Client: The target is a bacterial bAvd-like domain-containing protein.

Target sequence: METLKIKAKTENMIQYAYVAFRHMPKSERFTLCADMKRSLFRILELEIRANYAREQERLAMFRDLDIELDVFRSLMRLAKDLEFLPFQKYETLSEHVAEVGRMLGGLIKRAKTGLAQ

Starting minibinder: DEDEEKEYKKDFKRWYEFIKDFLKALKKIVKGSSDDGGDDSDDSLIALMLDILFDDLDDVEEDDDLNPEDAKRFFASIARLLKIVIRLLARRL

This is the structural model for those sequences.
Amino acid sequence: METLKIKAKTENMIQYAYVAFRHMPKSERFTLCADMKRSLFRILELEIRANYAREQERLAMFRDLDIELDVFRSLMRLAKDLEFLPFQKYETLSEHVAEVGRMLGGLIKRAKTGLAQ
Amino acid sequence: DEDEEKEYKKDFKRWYEFIKDFLKALKKIVKGSSDDGGDDSDDSLIALMLDILFDDLDDVEEDDDLNPEDAKRFFASIARLLKIVIRLLARRL
């Protein structure tokens, strides 16, 4: 089941992100790091809600999830550019995000095809 | 001022214990739902969210240098994350 695969990959992404967050300065714990954690919780919420949504509502949640992945990518780039997140952690986390993004792209495409029918 | 610092640390400890107990209760609810044959993949994600919140709470409790302004920001942040979890659990009940 494709939704089961994206959830498993999202779990892996979040677990790695949490390891990476421990390398960020304590001064960012309640600012940038907190914003990144909130973004991850929104990603999880949207994935869970999409499971019981149908048709247009499901597609809208997938589009919101795609936007939230972009928000998280932007926060990751900021953390890397400010040198709060080591480059190797940023690179590995980016690979996790890209994998989830590719799976989401497939889900969006299938959802659009279903609605057209 | 030592009196303000003592009062802050008492308030912090009271909020810390309340949130920790609340997280334990939520985790029992998620575990009970899973045992009743619900969607295990969603329960696993919610359990992960709760585990992350436990780790955040432990990190803050271990920080001897935490000032009152950062403590307020921490509890506000935790409340926002917890609101998401509560919303998800309410829809499942």

Consultant: All structures and binding effects discussed here are computed, not measured.

Client: Does the D42H variant bind more tightly or more loosely than the starting design?

Consultant: Neither; predicted binding is similar, so the start remains the incumbent, our best design so far. In the binder's second helix, D42 forms a salt bridge with target K7, touches I48 and hydrogen-bonds to N51. Histidine simply rests against K7 and N51, and binder D59 loses its salt bridge to target R22.

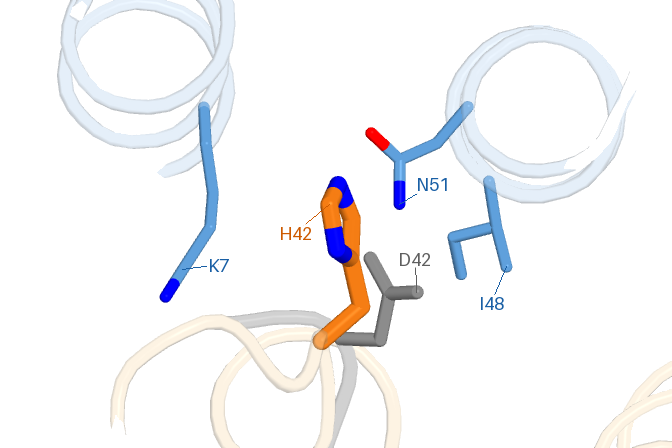
D42H beside target K7, I48 and N51, with the old side chain gray, the new one orange and target residues blue. Throughout, dashed lines are the polar contacts of just the one model drawn; the description keeps to bonds found in a majority of the models.

Client: Would you expect D42N to loosen the binder's hold?

Consultant: No, the predicted hold is about the same. Asparagine keeps the contact with target I48 and hydrogen-bonds to K7 and Y52, perhaps making up for aspartate's bonds. Binder D59 again loses its bridge.

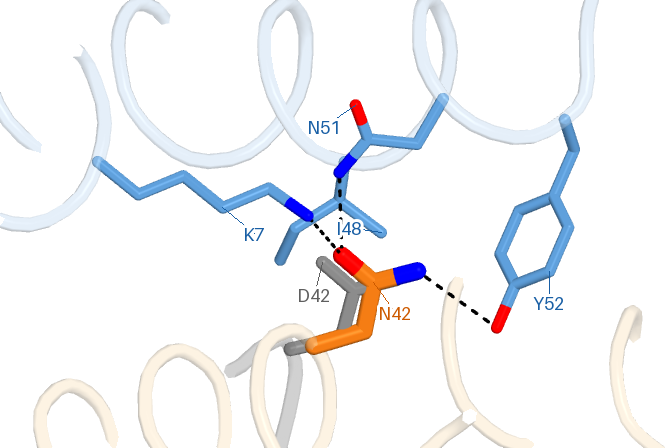
D42N with target K7, I48, N51 and Y52.

Client: If a variant combined I52V, F74H and R87L, would it lose grip?

Consultant: Yes, its modelled grip loosens. In the incumbent, binder I52 lies against target Y18 and F41, binder F74 meets target F30, and binder R87 pairs with target E45. The variant has no reliable docked structure. Reduced hydrophobic contact could contribute, but no single mutation can be blamed.

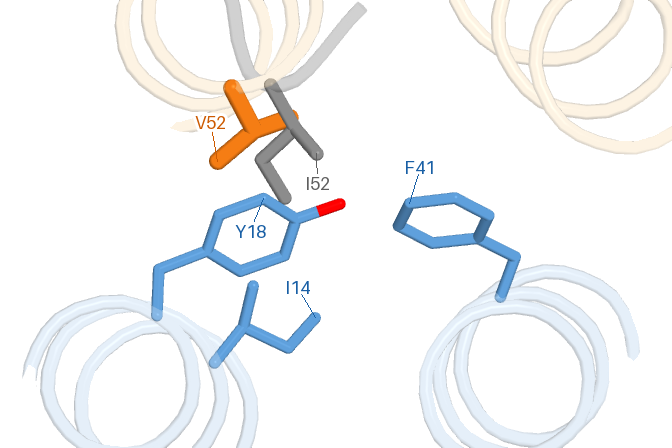
I52V with target I14, Y18 and F41.

Client: Is binding tighter or looser with D42T?

Consultant: Neither, by prediction. Threonine still touches target I48 and hydrogen-bonds to K7 in place of the salt bridge. The bond to target N51 and binder D59's bridge disappear at no evident cost.

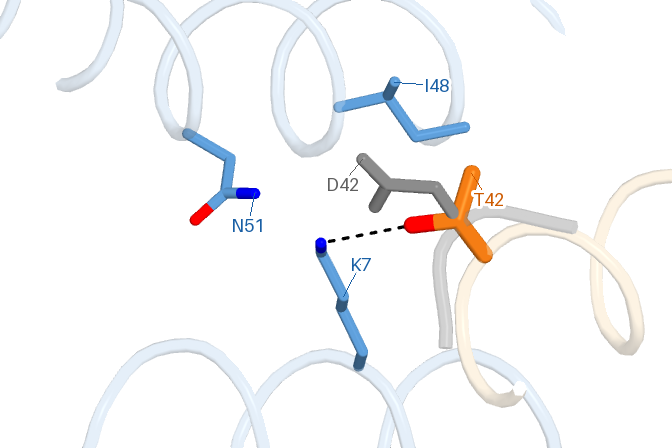
D42T with target K7, I48 and N51.

Client: Do you expect R87E to weaken the hold?

Consultant: No, the computed hold hardly changes. On the binder's third helix, arginine pairs with target E45 but sits near positive R49. Glutamate pairs with R49 but sits near negative E45, plausibly an even trade. Binder D59 and I84 also lose contact with target R22 and F41, respectively.

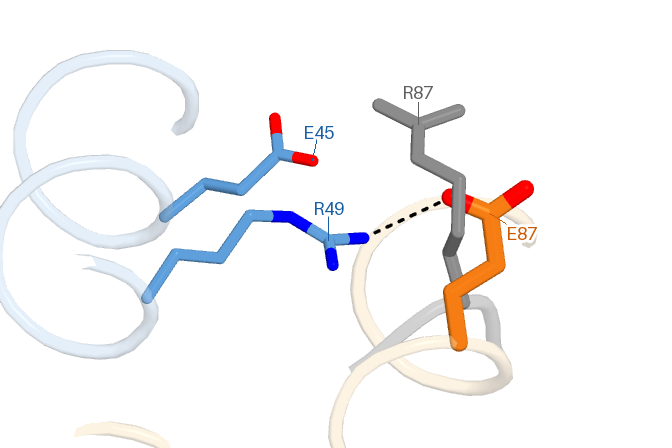
R87E with target E45 and R49.

Client: Would D42E, L48V and L88E together cost any grip?

Consultant: Yes, the predicted grip is weaker. Besides altering binder D42, this shortens binder L48, which meets target E11, I14 and Q15, and replaces binder L88, which meets target E45 and I48. A negative charge near E45 may be unfavorable, but the variant's placement is uncertain and the mutations' effects cannot be separated.

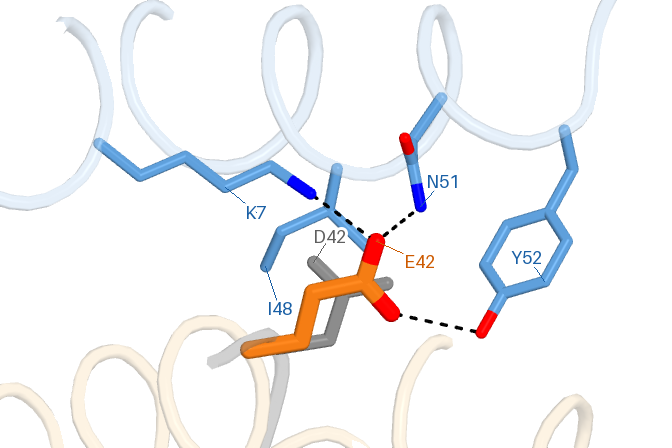
D42E with target K7, I48, N51 and Y52.

Client: Does D42S bind more or less tightly than the incumbent?

Consultant: It is expected to bind about as well. Serine retains target I48 and N51 as partners without bridging to K7, suggesting that the charge is dispensable. Binder R73 gains contact with target F30, while binder I84 leaves target F41.

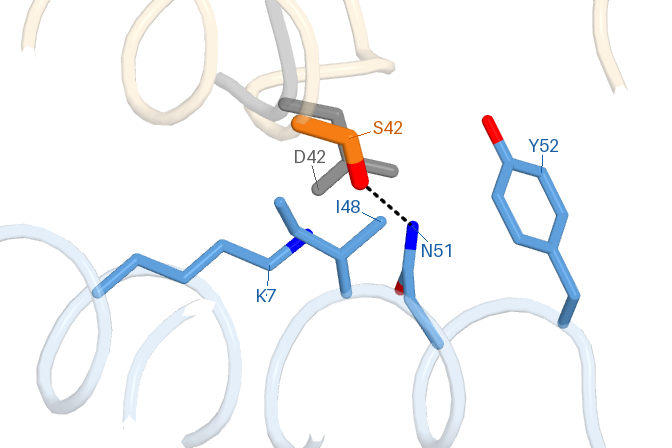
D42S with target K7, I48, N51 and Y52.

Client: Should L53I loosen the hold?

Consultant: No, the modelled hold is comparable. Leucine and isoleucine are equally sized hydrophobic residues, and both reach target F41 from the second helix. Binder R73 picks up target F30, and binder D59 loses its bridge.

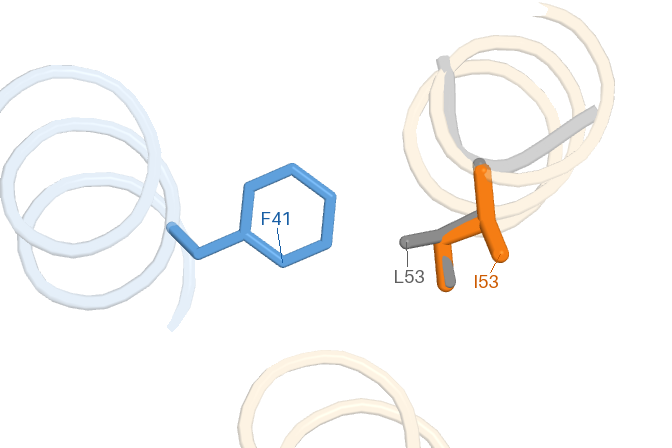
L53I with target F41.

Client: Would an L53A variant lose grip?

Consultant: Yes, its predicted grip is far weaker, and no dependable binding arrangement emerges. Alanine's lone methyl group probably cannot cover target F41 as leucine does.

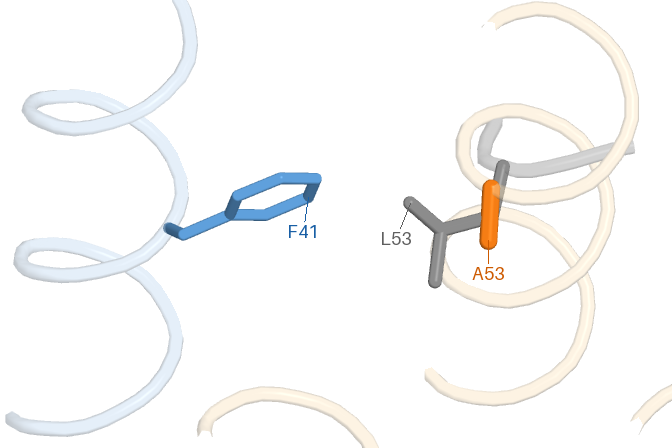
L53A with target F41.

Client: Does L48I make binding tighter or looser?

Consultant: Neither, in the predictions. Leucine touches target E11, I14 and Q15, whereas isoleucine, branching nearer the backbone, keeps only E11. Binder R87 also moves clear of target R49, though the contacts do not clearly explain the tie.

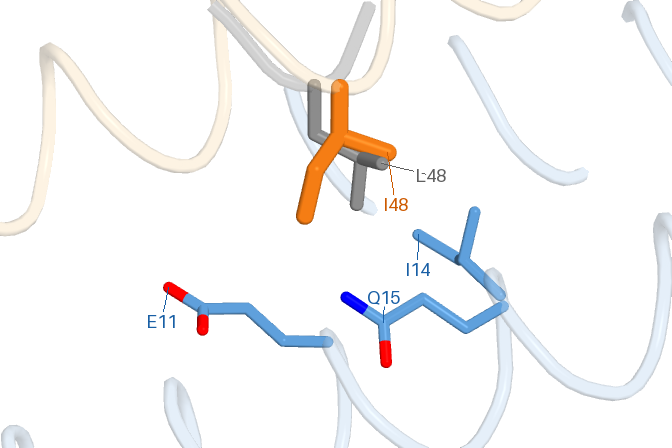
Binder L48I with target E11, I14 and Q15.

Client: Would you expect a looser hold from L53F?

Consultant: Yes, the computed hold loosens. Leucine's contact with target F41 gives way to an uncertain docking. Since isoleucine is tolerated and alanine is not, this spot seems to need a medium-sized hydrophobic side chain, and a ring may crowd it.

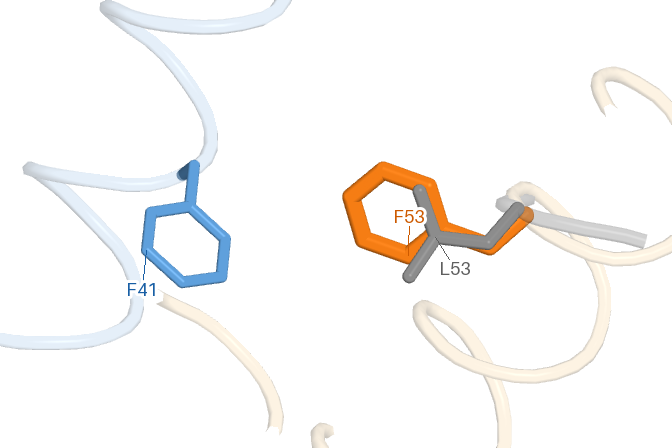
L53F with target F41.

Client: With M49F, would the grip slip?

Consultant: Yes, it is predicted to slip. Binder M49 nestles against target F41 and L44, where a rigid ring may fit less easily than a flexible chain. Without a trustworthy structure for the variant, that remains an inference.

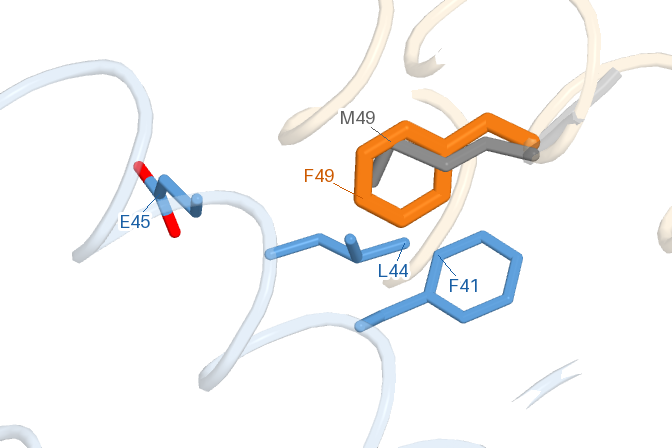
M49F with target F41, L44 and E45.

Client: Is E62D a tighter or looser binder?

Consultant: Neither; its expected affinity is similar. Neither acidic side chain makes lasting contact with the target from this second-helix position, although binder R73 gains contact with target F30.

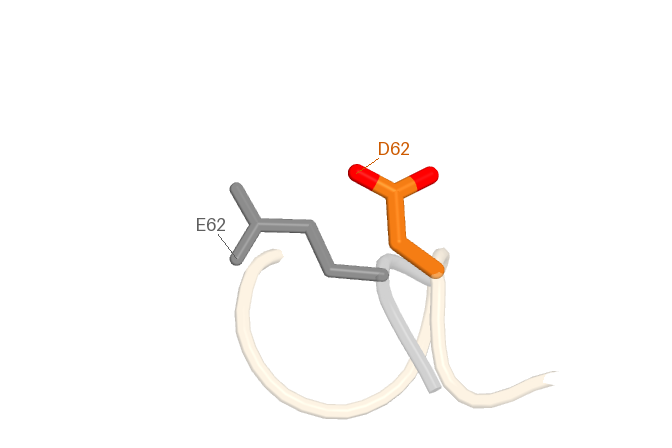
E62D, with no target residue near enough to draw.

Client: Do you expect L48M, M49V and R91H to loosen the hold?

Consultant: No, the predicted hold stays level, and the start is still the incumbent. Binder M48 keeps target E11, I14 and Q15 as partners, and binder V49 keeps target F41 and L44. Binder H91 touches target Y52, whereas arginine sits near like-charged target R49. Binder R73 gains target F30, but binder S44 loses its hydrogen bond to target E11, and binder D56 its packing against target K37. Gains and losses may cancel.

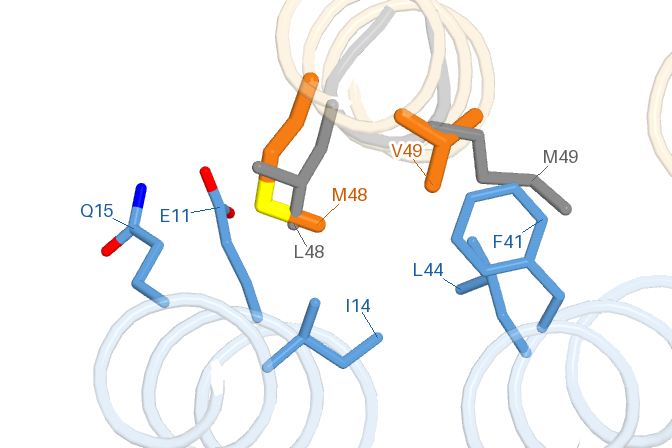
L48M and M49V with target E11, I14, Q15, F41 and L44.

Client: If the L48F variant were made, would it lose grip?

Consultant: No, its predicted grip tightens, making it the new incumbent. Phenylalanine retains target E11, I14 and Q15 and also reaches L44, apparently filling space that leucine, isoleucine and methionine leave open. Binder I52, D56 and R73 gain contacts with target I14, Y18 and F30, respectively, while binder S44 loses its bond to target E11.

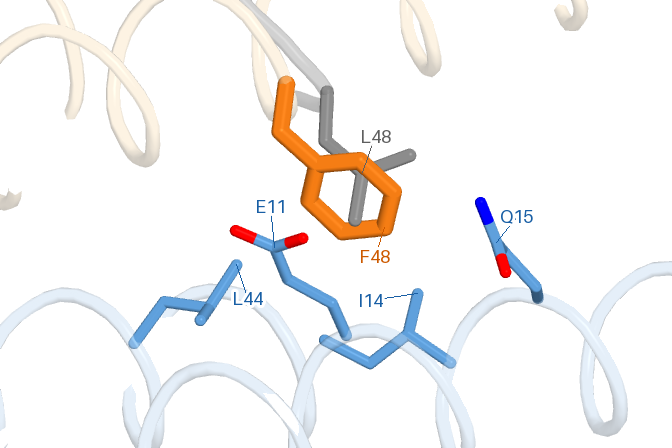
L48F with target E11, I14, Q15 and L44.

Client: Does adding L45S give tighter or looser binding than that incumbent?

Consultant: Tighter, by prediction, so it is carried forward. Leucine lies against target K7, E11, L44 and I48. Serine keeps the last two and hydrogen-bonds to E11, whose carboxylate may prefer a hydroxyl neighbor. Binder I84 and L88 also gain contact with target R42 and R49, respectively.

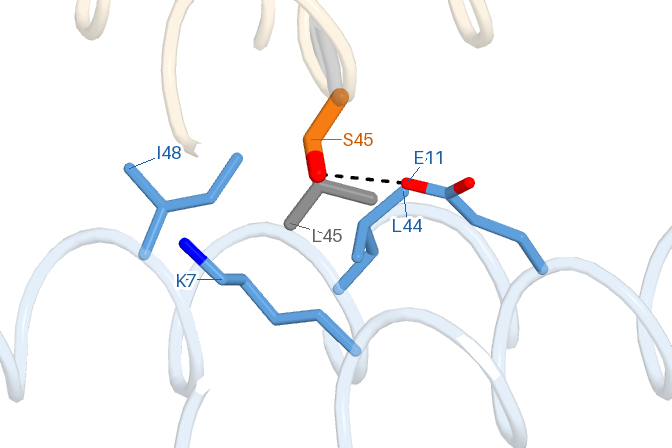
L45S with target K7, E11, L44 and I48.

Client: Would you expect adding I52L, R80D and R92L to loosen the hold?

Consultant: No, the modelled hold tightens, and this variant becomes the incumbent. Binder L52 keeps isoleucine's contacts with target I14, Y18 and F41. Binder D80 replaces a like-charge encounter with target R38 with a salt bridge, and binder L92 leans on target Y52 in place of arginine's hydrogen bond. Binder D56 gains packing against target K37, while binder D42 loses its bond to target N51. The charge reversal is a plausible contributor, but no variant isolates it.

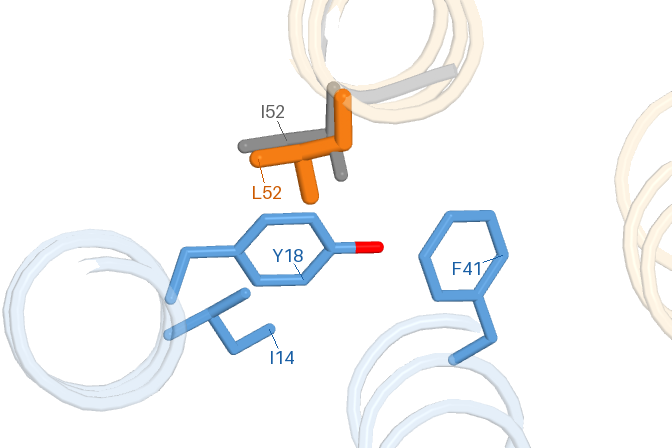
I52L with target I14, Y18 and F41.

Client: Would that design lose grip with D70E?

Consultant: No, its computed grip is much the same, so the incumbent stands. Both side chains touch target F30 from the third helix, and the extra length seems to add little.

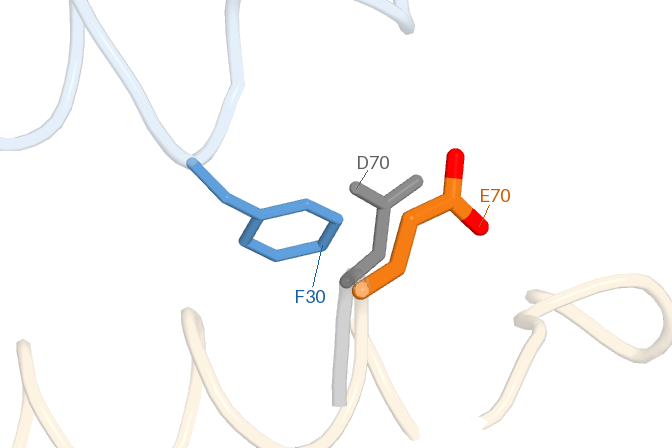
D70E with target F30.

Client: Which design is best overall?

Consultant: The one carrying L45S, L48F, I52L, R80D and R92L. It is predicted to bind far better than the start, with a confidently modelled interface.

Final sequence: DEDEEKEYKKDFKRWYEFIKDFLKALKKIVKGSSDDGGDDSDDSSIAFMLDLLFDDLDDVEEDDDLNPEDAKRFFASIADLLKIVIRLLARLL

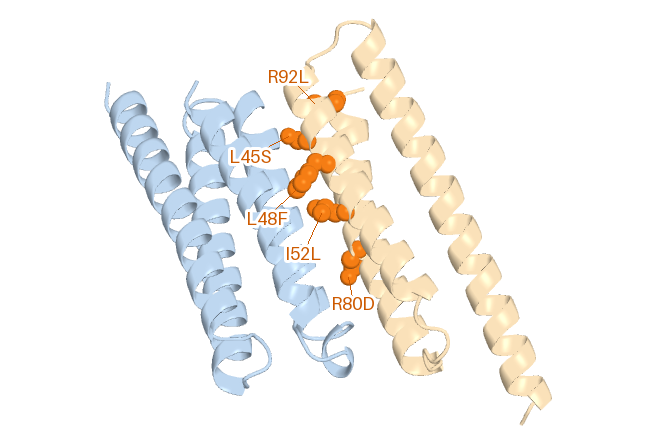
The final complex, with the target pale blue, the binder pale orange and side chains that differ from the start as orange spheres.

Client: What does this target want from a binder?

Consultant: The predictions favor a hydrophobic center around target F41, supplied by binder M49, L52, L53, L81, I84 and V85, with leucine or isoleucine at 53. Nearby, they favor an aromatic ring at binder position 48, reaching target I14 and L44, and a small hydrogen-bonding side chain at binder position 45, facing target E11.

Around that center, the favored design covers target F30 with binder V60, L66 and F74, and target I48 and Y52 with binder L88 and L92. Binder D56, D59, D63 and D80 complement the target's positive K37, R22, K26, R29 and R38, although their individual contributions are untested. Binder position 42 accepts several polar residues, and 87 accepts either charge.

The predictions argue against a ring at binder position 49 or 53, and especially against alanine at 53. They also disfavor I52V with F74H and R87L, and D42E with L48V and L88E, though that evidence applies only to the combinations.